A binder for this bacterial cupin type-2 domain-containing protein faces a mixed chemical problem. The site combines strands bearing aromatic and aliphatic side chains with loops rich in proline, glycine and polar groups, so the binder must cover greasy surface without leaving buried polar atoms unpaired. Nothing here is measured in a lab: every structure and outcome is computed.

Target sequence: MEKDTLSTAVSEPVILRNGSQPSIKGPDAWFTGTVRIDPLFPAHTPARASSAYVTFEPGSRTAWHTHPLGQALIITAGVGRVQVQGGPIQEVRPGDTVWFPPYVKHWHGAAPGVAMTHISVAEEEGGNNVEWLEKVTEEQYTGN

Starting binder, a 76-residue minibinder: MEKRPTTKEEQRELRRLYHELKEAHENGDPALAEIAEEFRKLFRPFISEESEEEMDRLSDDDLARHADAYMAILTV

Computed backbone of the complex, before any changes:
């Protein structure tokens, strides 16, 4: 009999080795510009958090979106931009962390001239962790 | 194929299929092929054409081994 997974206990750590999973190009439906997604950890039931590295080429960004349980970003390289609806665009740099509260409409991406990489962590609620909305227009992205 | 954001129902279904895919692969379950076909069909609208081509080239067992990458799209 395999280990009882009801408690989700694992006797050893689960190590996802760098290079064991392919990179995925961010879909045009959810991004403007060129974006690369590299998985970190999937949700391990009963835990609900999952994570990915996301790399944005200059000018690239997510669509507007929300997360039912919020989203944490950890900036690891380059220069990023973040904005909640109704607020100013704010620049972020390596070592910065960003918290978007539940259901707050927001976007994030790279600065116009510099690429950006962040870790994203989000939790699923009832199997859902994101709701994608409309694209961020060039005027919105620049603040015009 | 038209590319679009996932719905809440689709996210739940993808998570169900992800777990079934990994379990079928791990157990050598002959249902793997049917589960993999459903996974590919459901994911196809939400990934780039390049990722779709890569997904289509994978064997069903390799799809299961690489499934974490496809699920990461939901966390960005």
């Amino acid at each position: 009999m395999e280990k009882d997974t009801l408690s989700t206990a694992v006797s050893e750590p689960v190590i996802l080795r760098n290079g064991s999973q392919p990179s995925i190009k961010g879909p045009d439906a959810w991004f403007t510009g060129t974006v690369r997604i590299d998985p970190l950890f999937p949700a391990h039931t009963p835990a609900r958090a999952s994570s990915a590295y996301v790399t944005f080429e200059p000018g690239s960004r997510t669509a507007w979106h929300t997360h039912p349980l919020g989203q944490a970003l950890i900036i690891t390289a380059g220069v990023g931009r973040v904005q909640v609806q109704g607020g100013p665009i704010q620049e972020v740099r390596p070592g910065d962390t960003v918290w978007f509260p539940p259901y707050v409409k927001h976007w994030h991406g790279a600065a116009p001239g510099v690429a950006m990489t962040h870790i994203s962590v989000a939790e699923e609620e009832g199997g859902n962790n994101v709701e994608w909305l409309e694209k961020v227009t060039e005027e919105q992205y620049t603040g015009n | 194929m038209e590319k679009r954001p996932t719905t809440k129902e689709e996210q739940r279904e993808l998570r169900r299929l992800y777990h079934e895919l990994k379990e079928a692969h791990e157990n050598g379950d002959p249902a793997l092929a049917e589960i993999a076909e459903e996974f590919r069909k459901l994911f196809r609208p939400f990934i780039s054409e390049e990722s779709e081509e890569e997904m289509d080239r994978l064997s069903d067992d390799d799809l299961a081994r690489h499934a974490d990458a496809y699920m990461a799209i939901l966390t960005v």

At the start, binder helix 1 lies along the target loop from E124 to V130, while helix 4 runs past target P22, I24 and P39 and leads the last residue, V76, to the target's strands. Each variant is made from, and compared with, the best design so far, called the parent. Edits always refer to the binder, and target residues are marked as such.

Problem: Is predicted binding preserved in the K8N+R15Y+A69H+V76N variant?

Solution: No, it is greatly reduced, and the parent stays. No reliable bound arrangement emerges, so only the old contacts offer clues. K8 and R15 meet the target's E124–V130 loop, A69 fits against target P22, I24 and P39, and V76 nestles among target F31, I37, V54 and W132. Crowding at 69 or a polar amide at 76 could be costly, but neither is tested alone.

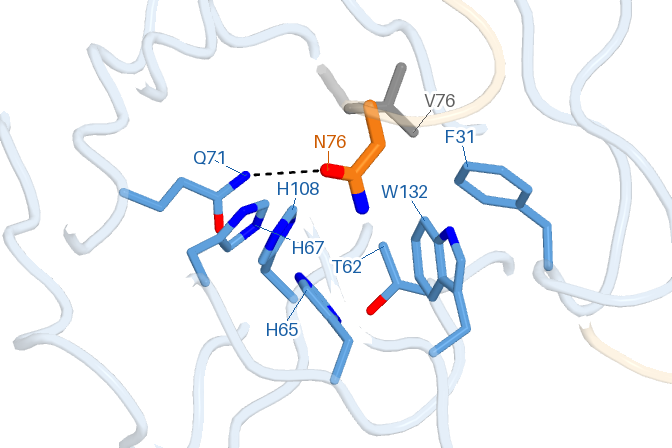
V76N near target F31, Q71 and W132, with the old side chain gray, the new one orange and target residues blue. Dashes in these pictures mark polar contacts in a single prediction; a bond that most other predictions lack is treated as absent in the text.

Problem: What does R15Y+I73L do to predicted affinity?

Solution: It raises it, and this variant becomes the parent. In helix 1, Y15 gives up arginine's salt bridge to target E124 but lies against target E124, G127 and N129, keeping a hydrogen bond to the last. In helix 4, L73 still meets target I24 and P27 and trades target W30 for I37. A flat ring may suit the glycine-rich loop, though either edit could explain the gain.

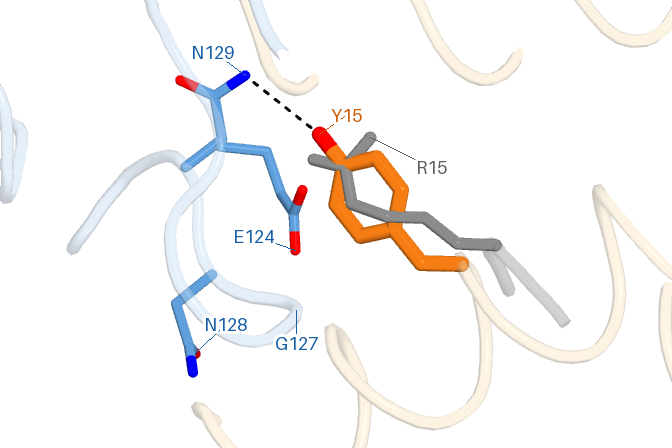
R15Y beside target E124, G127, N128 and N129.

Problem: Could L74F give the binder a tighter hold?

Solution: Yes, a tighter hold is predicted, and F74 is carried forward. Leucine at this helix 4 position touches only target V130, whereas phenylalanine also reaches target W30. The edit stands alone, so it earns the credit, probably because the larger ring spans both hydrophobic side chains.

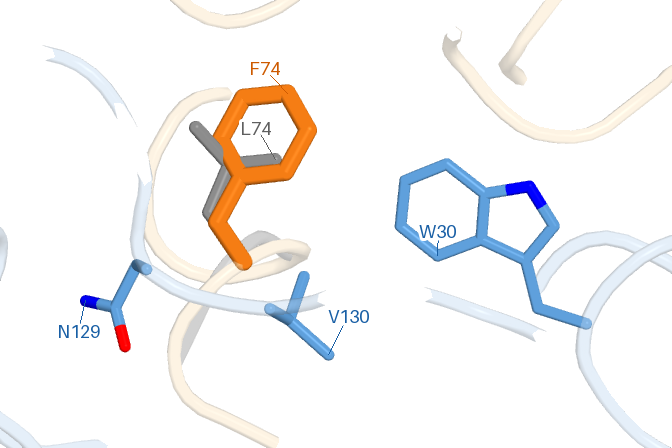
L74F with target W30, N129 and V130.

Problem: How does Y15M+H66Q+F74L+V76I alter recognition of the target?

Solution: Predicted recognition worsens sharply, and the parent stands. The variant cannot be placed on the target with confidence. It removes the rings that meet target N129 (Y15), P22 (H66) and W30 (F74), and enlarges the enclosed V76. Reversing L74F probably contributes, but the blame cannot be divided.

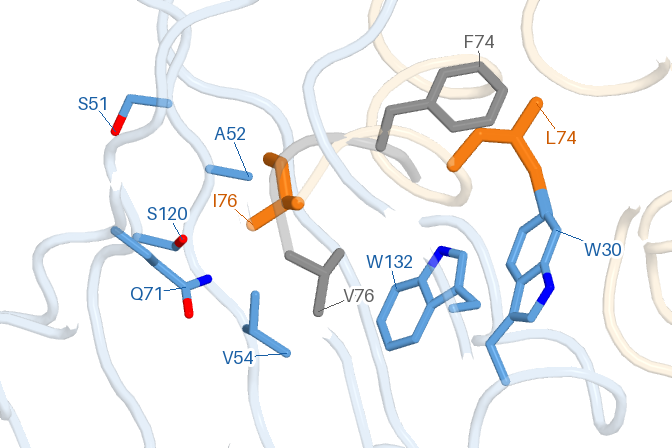
V76I and F74L with target W30, V54, Q71 and W132.

Problem: Does the D68V+Y70W variant preserve binding?

Solution: No, predicted binding falls steeply, and both edits are dropped. In helix 4, D68 rests against target P42, while valine finds no lasting partner. W70 meets target I24 just as tyrosine does. Far away, binder K8 and Q11 lose touch with target N128 as T6 and K8 form other contacts, suggesting that the binder shifts as a whole.

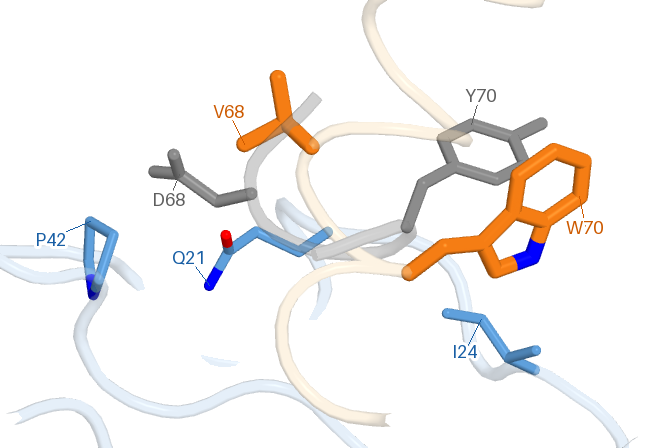
D68V and Y70W with target Q21, I24 and P42.

Problem: What happens to affinity with P5V+Q11E+H19Y+T75V?

Solution: Predicted affinity rises, and all four edits enter the parent. V5, in the opening loop, adds target A29 to its contacts with target W30 and W132. E11 keeps glutamine's hydrogen bonds to the backbone of target N129 and V130, and Y19 gains one to target E124. V75 loses threonine's hydrogen bond to target S50 but fits against target S50, S51, S120 and V121. That strand surface may prefer a methyl to a hydroxyl, although the gain belongs to the group.

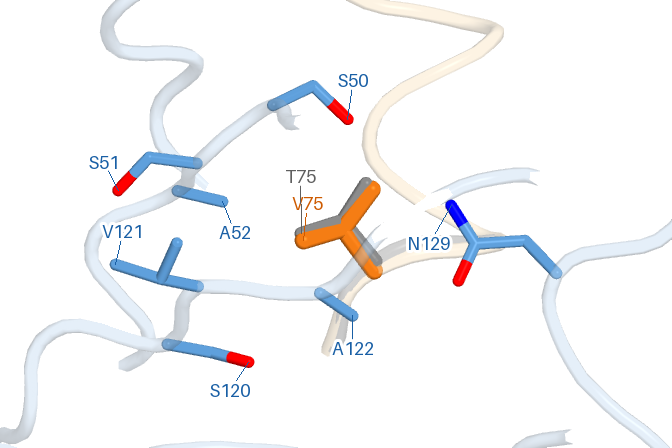
T75V among target S50, S51, S120 and V121.

Problem: Could S48T tighten the binder's hold?

Solution: No, the modelled hold stays similar, and the parent keeps serine. Either residue in this binder loop leans on target K25, so the extra methyl appears to add little.

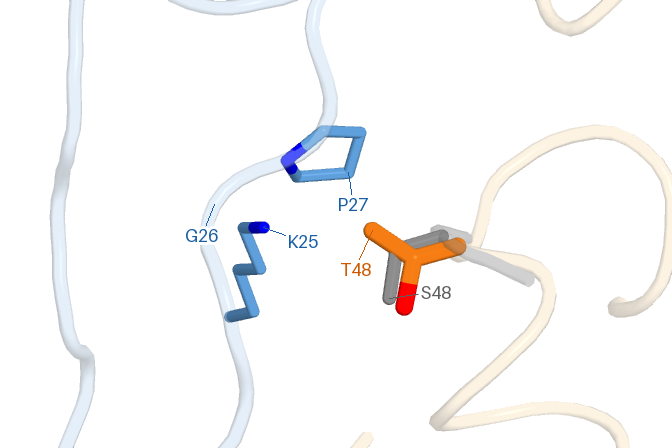
S48T beside target K25, G26 and P27.

Problem: How does Y19R change the way the binder recognises the target?

Solution: Predicted recognition is essentially unchanged, so Y19 stays. Its hydrogen bond from helix 1 to target E124 becomes a salt bridge. Charges pay a price for shedding water, which may be why the ion pair does no better than the neutral bond.

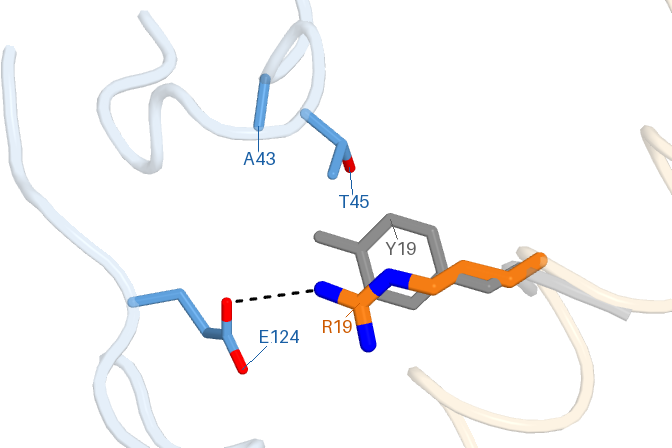
Y19R with target A43, T45 and E124.

Problem: Is binding preserved in the Y70F variant?

Solution: Yes, it is essentially preserved in the prediction, and the parent is unchanged. Both rings rest on target I24, and binder H66 picks up a hydrogen bond to target Q21 without evident benefit. The tyrosine hydroxyl seems dispensable.

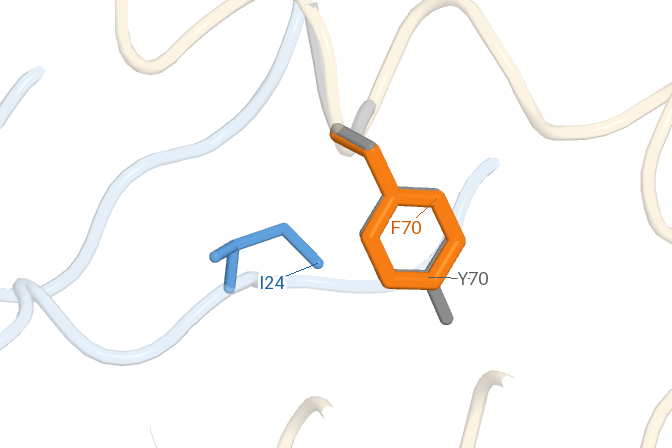
Y70F against target I24.

Problem: What does E11Q+F43M+D68P+V75T do to affinity?

Solution: It reduces predicted affinity, and the variant is set aside. Q11 keeps the same partners, position 43 in helix 2 has no persistent contact either way, and P68 adds target Q21 to P42. T75 regains the hydrogen bond to target S50 but loses valine's close fit with target S120 and V121. That looser fit may matter, as may placing a proline in helix 4.

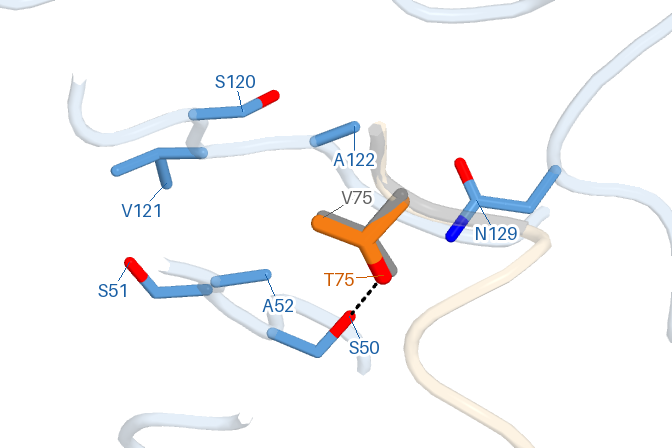
V75T among target S50, S51, S120 and V121.

Problem: Could V5Y+Y15G+D68F+F74N produce a tighter hold?

Solution: No, a far looser hold is predicted, and the parent remains. No dependable complex is obtained. The edits strip away the rings of Y15, against target E124, G127 and N129, and F74, against target W30 and V130. They also add bulk at position 5, by target W30, and at 68, by target P42. Lost surface and crowding are both plausible causes.

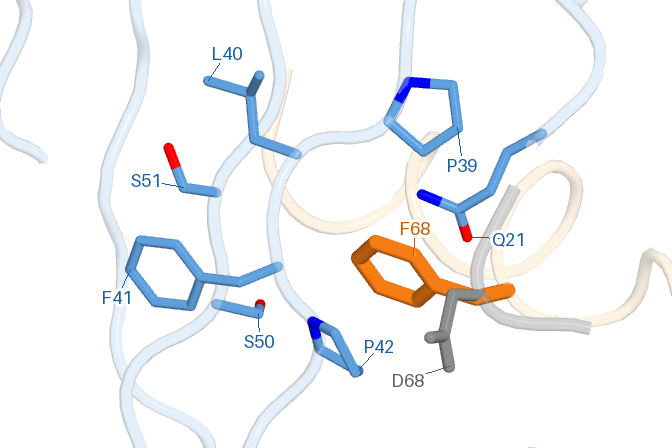
D68F near target Q21, P39, F41 and P42.

Problem: How does I47F+E50A affect recognition?

Solution: Predicted recognition worsens, and neither edit is kept. Loop residue I47 only grazes target P27, and phenylalanine finds no stable contact. In helix 3, alanine removes E50's salt bridge to target K25, and binder S48 also parts from that lysine. Losing this attachment is a likely, though not isolated, cause.

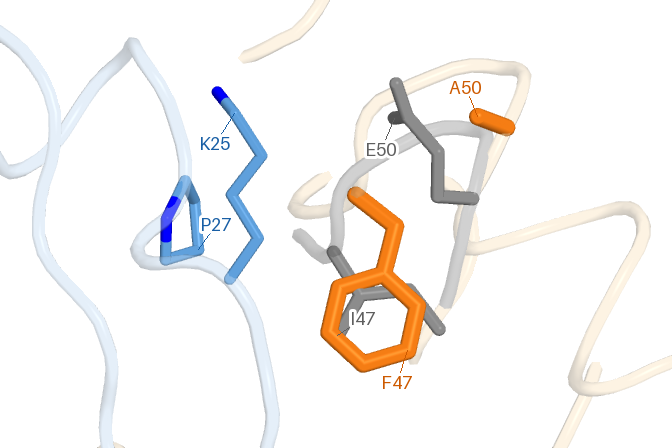
I47F and E50A with target K25 and P27.

Problem: Is binding preserved with Y15M+H66Y+L73I+V76I?

Solution: No, predicted binding is reduced, and the parent is retained. M15 loses target N129, I73 loses target I24, and Y66 touches target P22 as histidine does. I76 keeps valine's hydrophobic neighbours, but its backbone no longer bonds to target H108. Several small losses may add up.

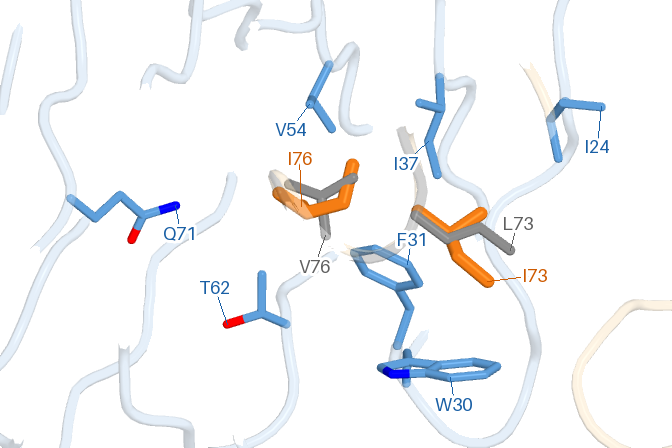
V76I and L73I with target I24, W30, F31, I37 and V54.

Problem: What is the effect of T6P+S48T+S51D+H66L on affinity?

Solution: Predicted affinity rises, making this the parent. P6 stays against target W30, L66 stays against target P22, and T48 now reaches target P27 as well as K25. Binder S51, in helix 3, merely brushes the target, whereas D51 contacts target I24 and accepts a hydrogen bond from the backbone of target K25. Since S48T alone changes little, the gain probably involves the other edits, perhaps that new bond or a nonpolar leucine facing proline.

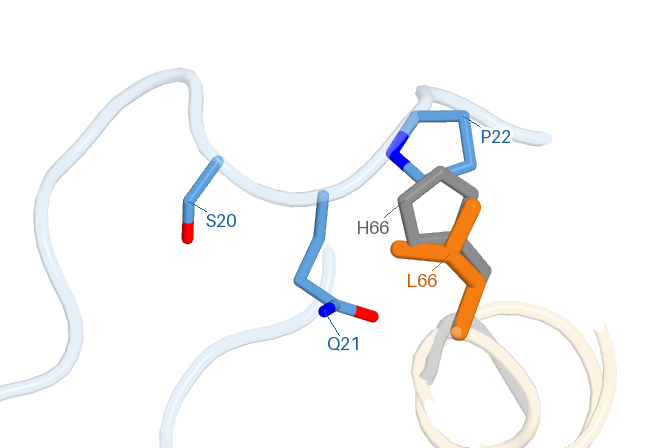
H66L beside target S20, Q21 and P22.

Problem: Could V5A+D51V give the binder a firmer grip?

Solution: No, the predicted grip is looser, and V5 and D51 stay. The shorter A5 keeps target W30 and W132 but loses A29. V51 cannot hydrogen bond to the backbone of target K25 and hardly reaches target I24. Binder E11, F46 and T48 also shed contacts, so either edit may unsettle its surroundings.

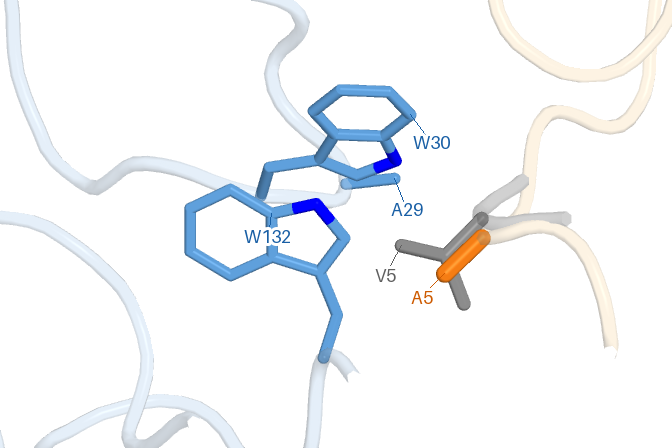
V5A with target A29, W30 and W132.

Problem: How does L73Y alter recognition of the target?

Solution: Predicted recognition worsens, and leucine is kept. Tyrosine retains target I24, P27, W30 and I37 and adds a hydrogen bond to the backbone of target K25. However, binder A69 and Y70 lose target I24, and V75 loses target A122. The larger ring probably nudges helix 4 away, costing more than the bond provides.

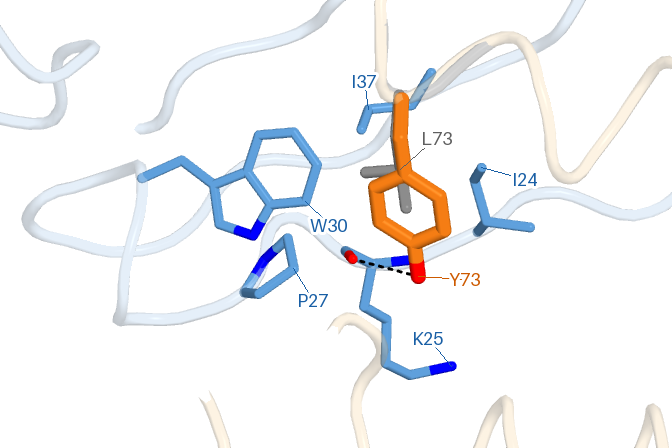
L73Y among target I24, K25, P27, W30 and I37.

The best design overall is the T6P+S48T+S51D+H66L variant, which also inherits R15Y+I73L, L74F and P5V+Q11E+H19Y+T75V. It has a confidently modelled interface and is predicted to bind far better than the start.

Final binder: MEKRVPTKEEERELYRLYYELKEAHENGDPALAEIAEEFRKLFRPFITEEDEEEMDRLSDDDLARLADAYMALFVV

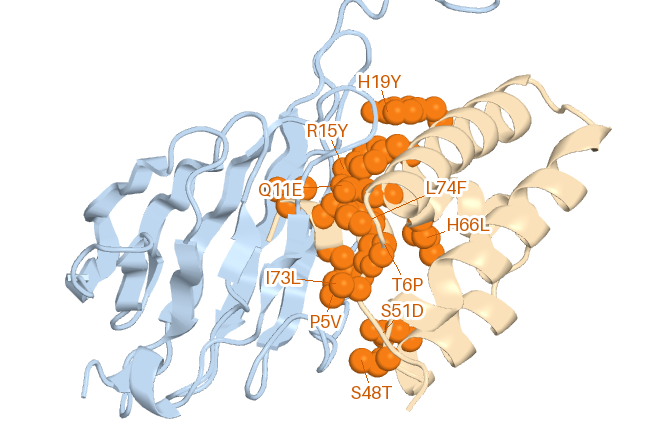
The whole final complex, with the target pale blue, the binder pale orange and side chains that differ from the start as orange spheres.

The predictions favor a closely fitted hydrophobic end to helix 4. They support leucine over tyrosine at 73, among target I24, P27, W30 and I37, and phenylalanine over leucine at 74, across target W30 and V130. Valines at 75 and 76 meet the target's strands with both side chain and backbone, while A69 and L66 cover target P22. These four choices rest on grouped edits.

The same caution applies around the edges, where the favored design has valine at 5 by target W30, E11 and an aromatic Y15 along the target's E124–V130 loop, and acidic E50 and D51 pairing with the side chain and backbone of target K25. Some positions are tolerant: serine or threonine at 48, tyrosine or arginine at 19, and tyrosine or phenylalanine at 70.

The predictions argue against oversizing 73 for an extra hydrogen bond and against shrinking 74. Less certainly, they discourage removing the ring at 15, dropping the acids near target K25, and replacing D68 or V76, since every variant with such an edit fares worse.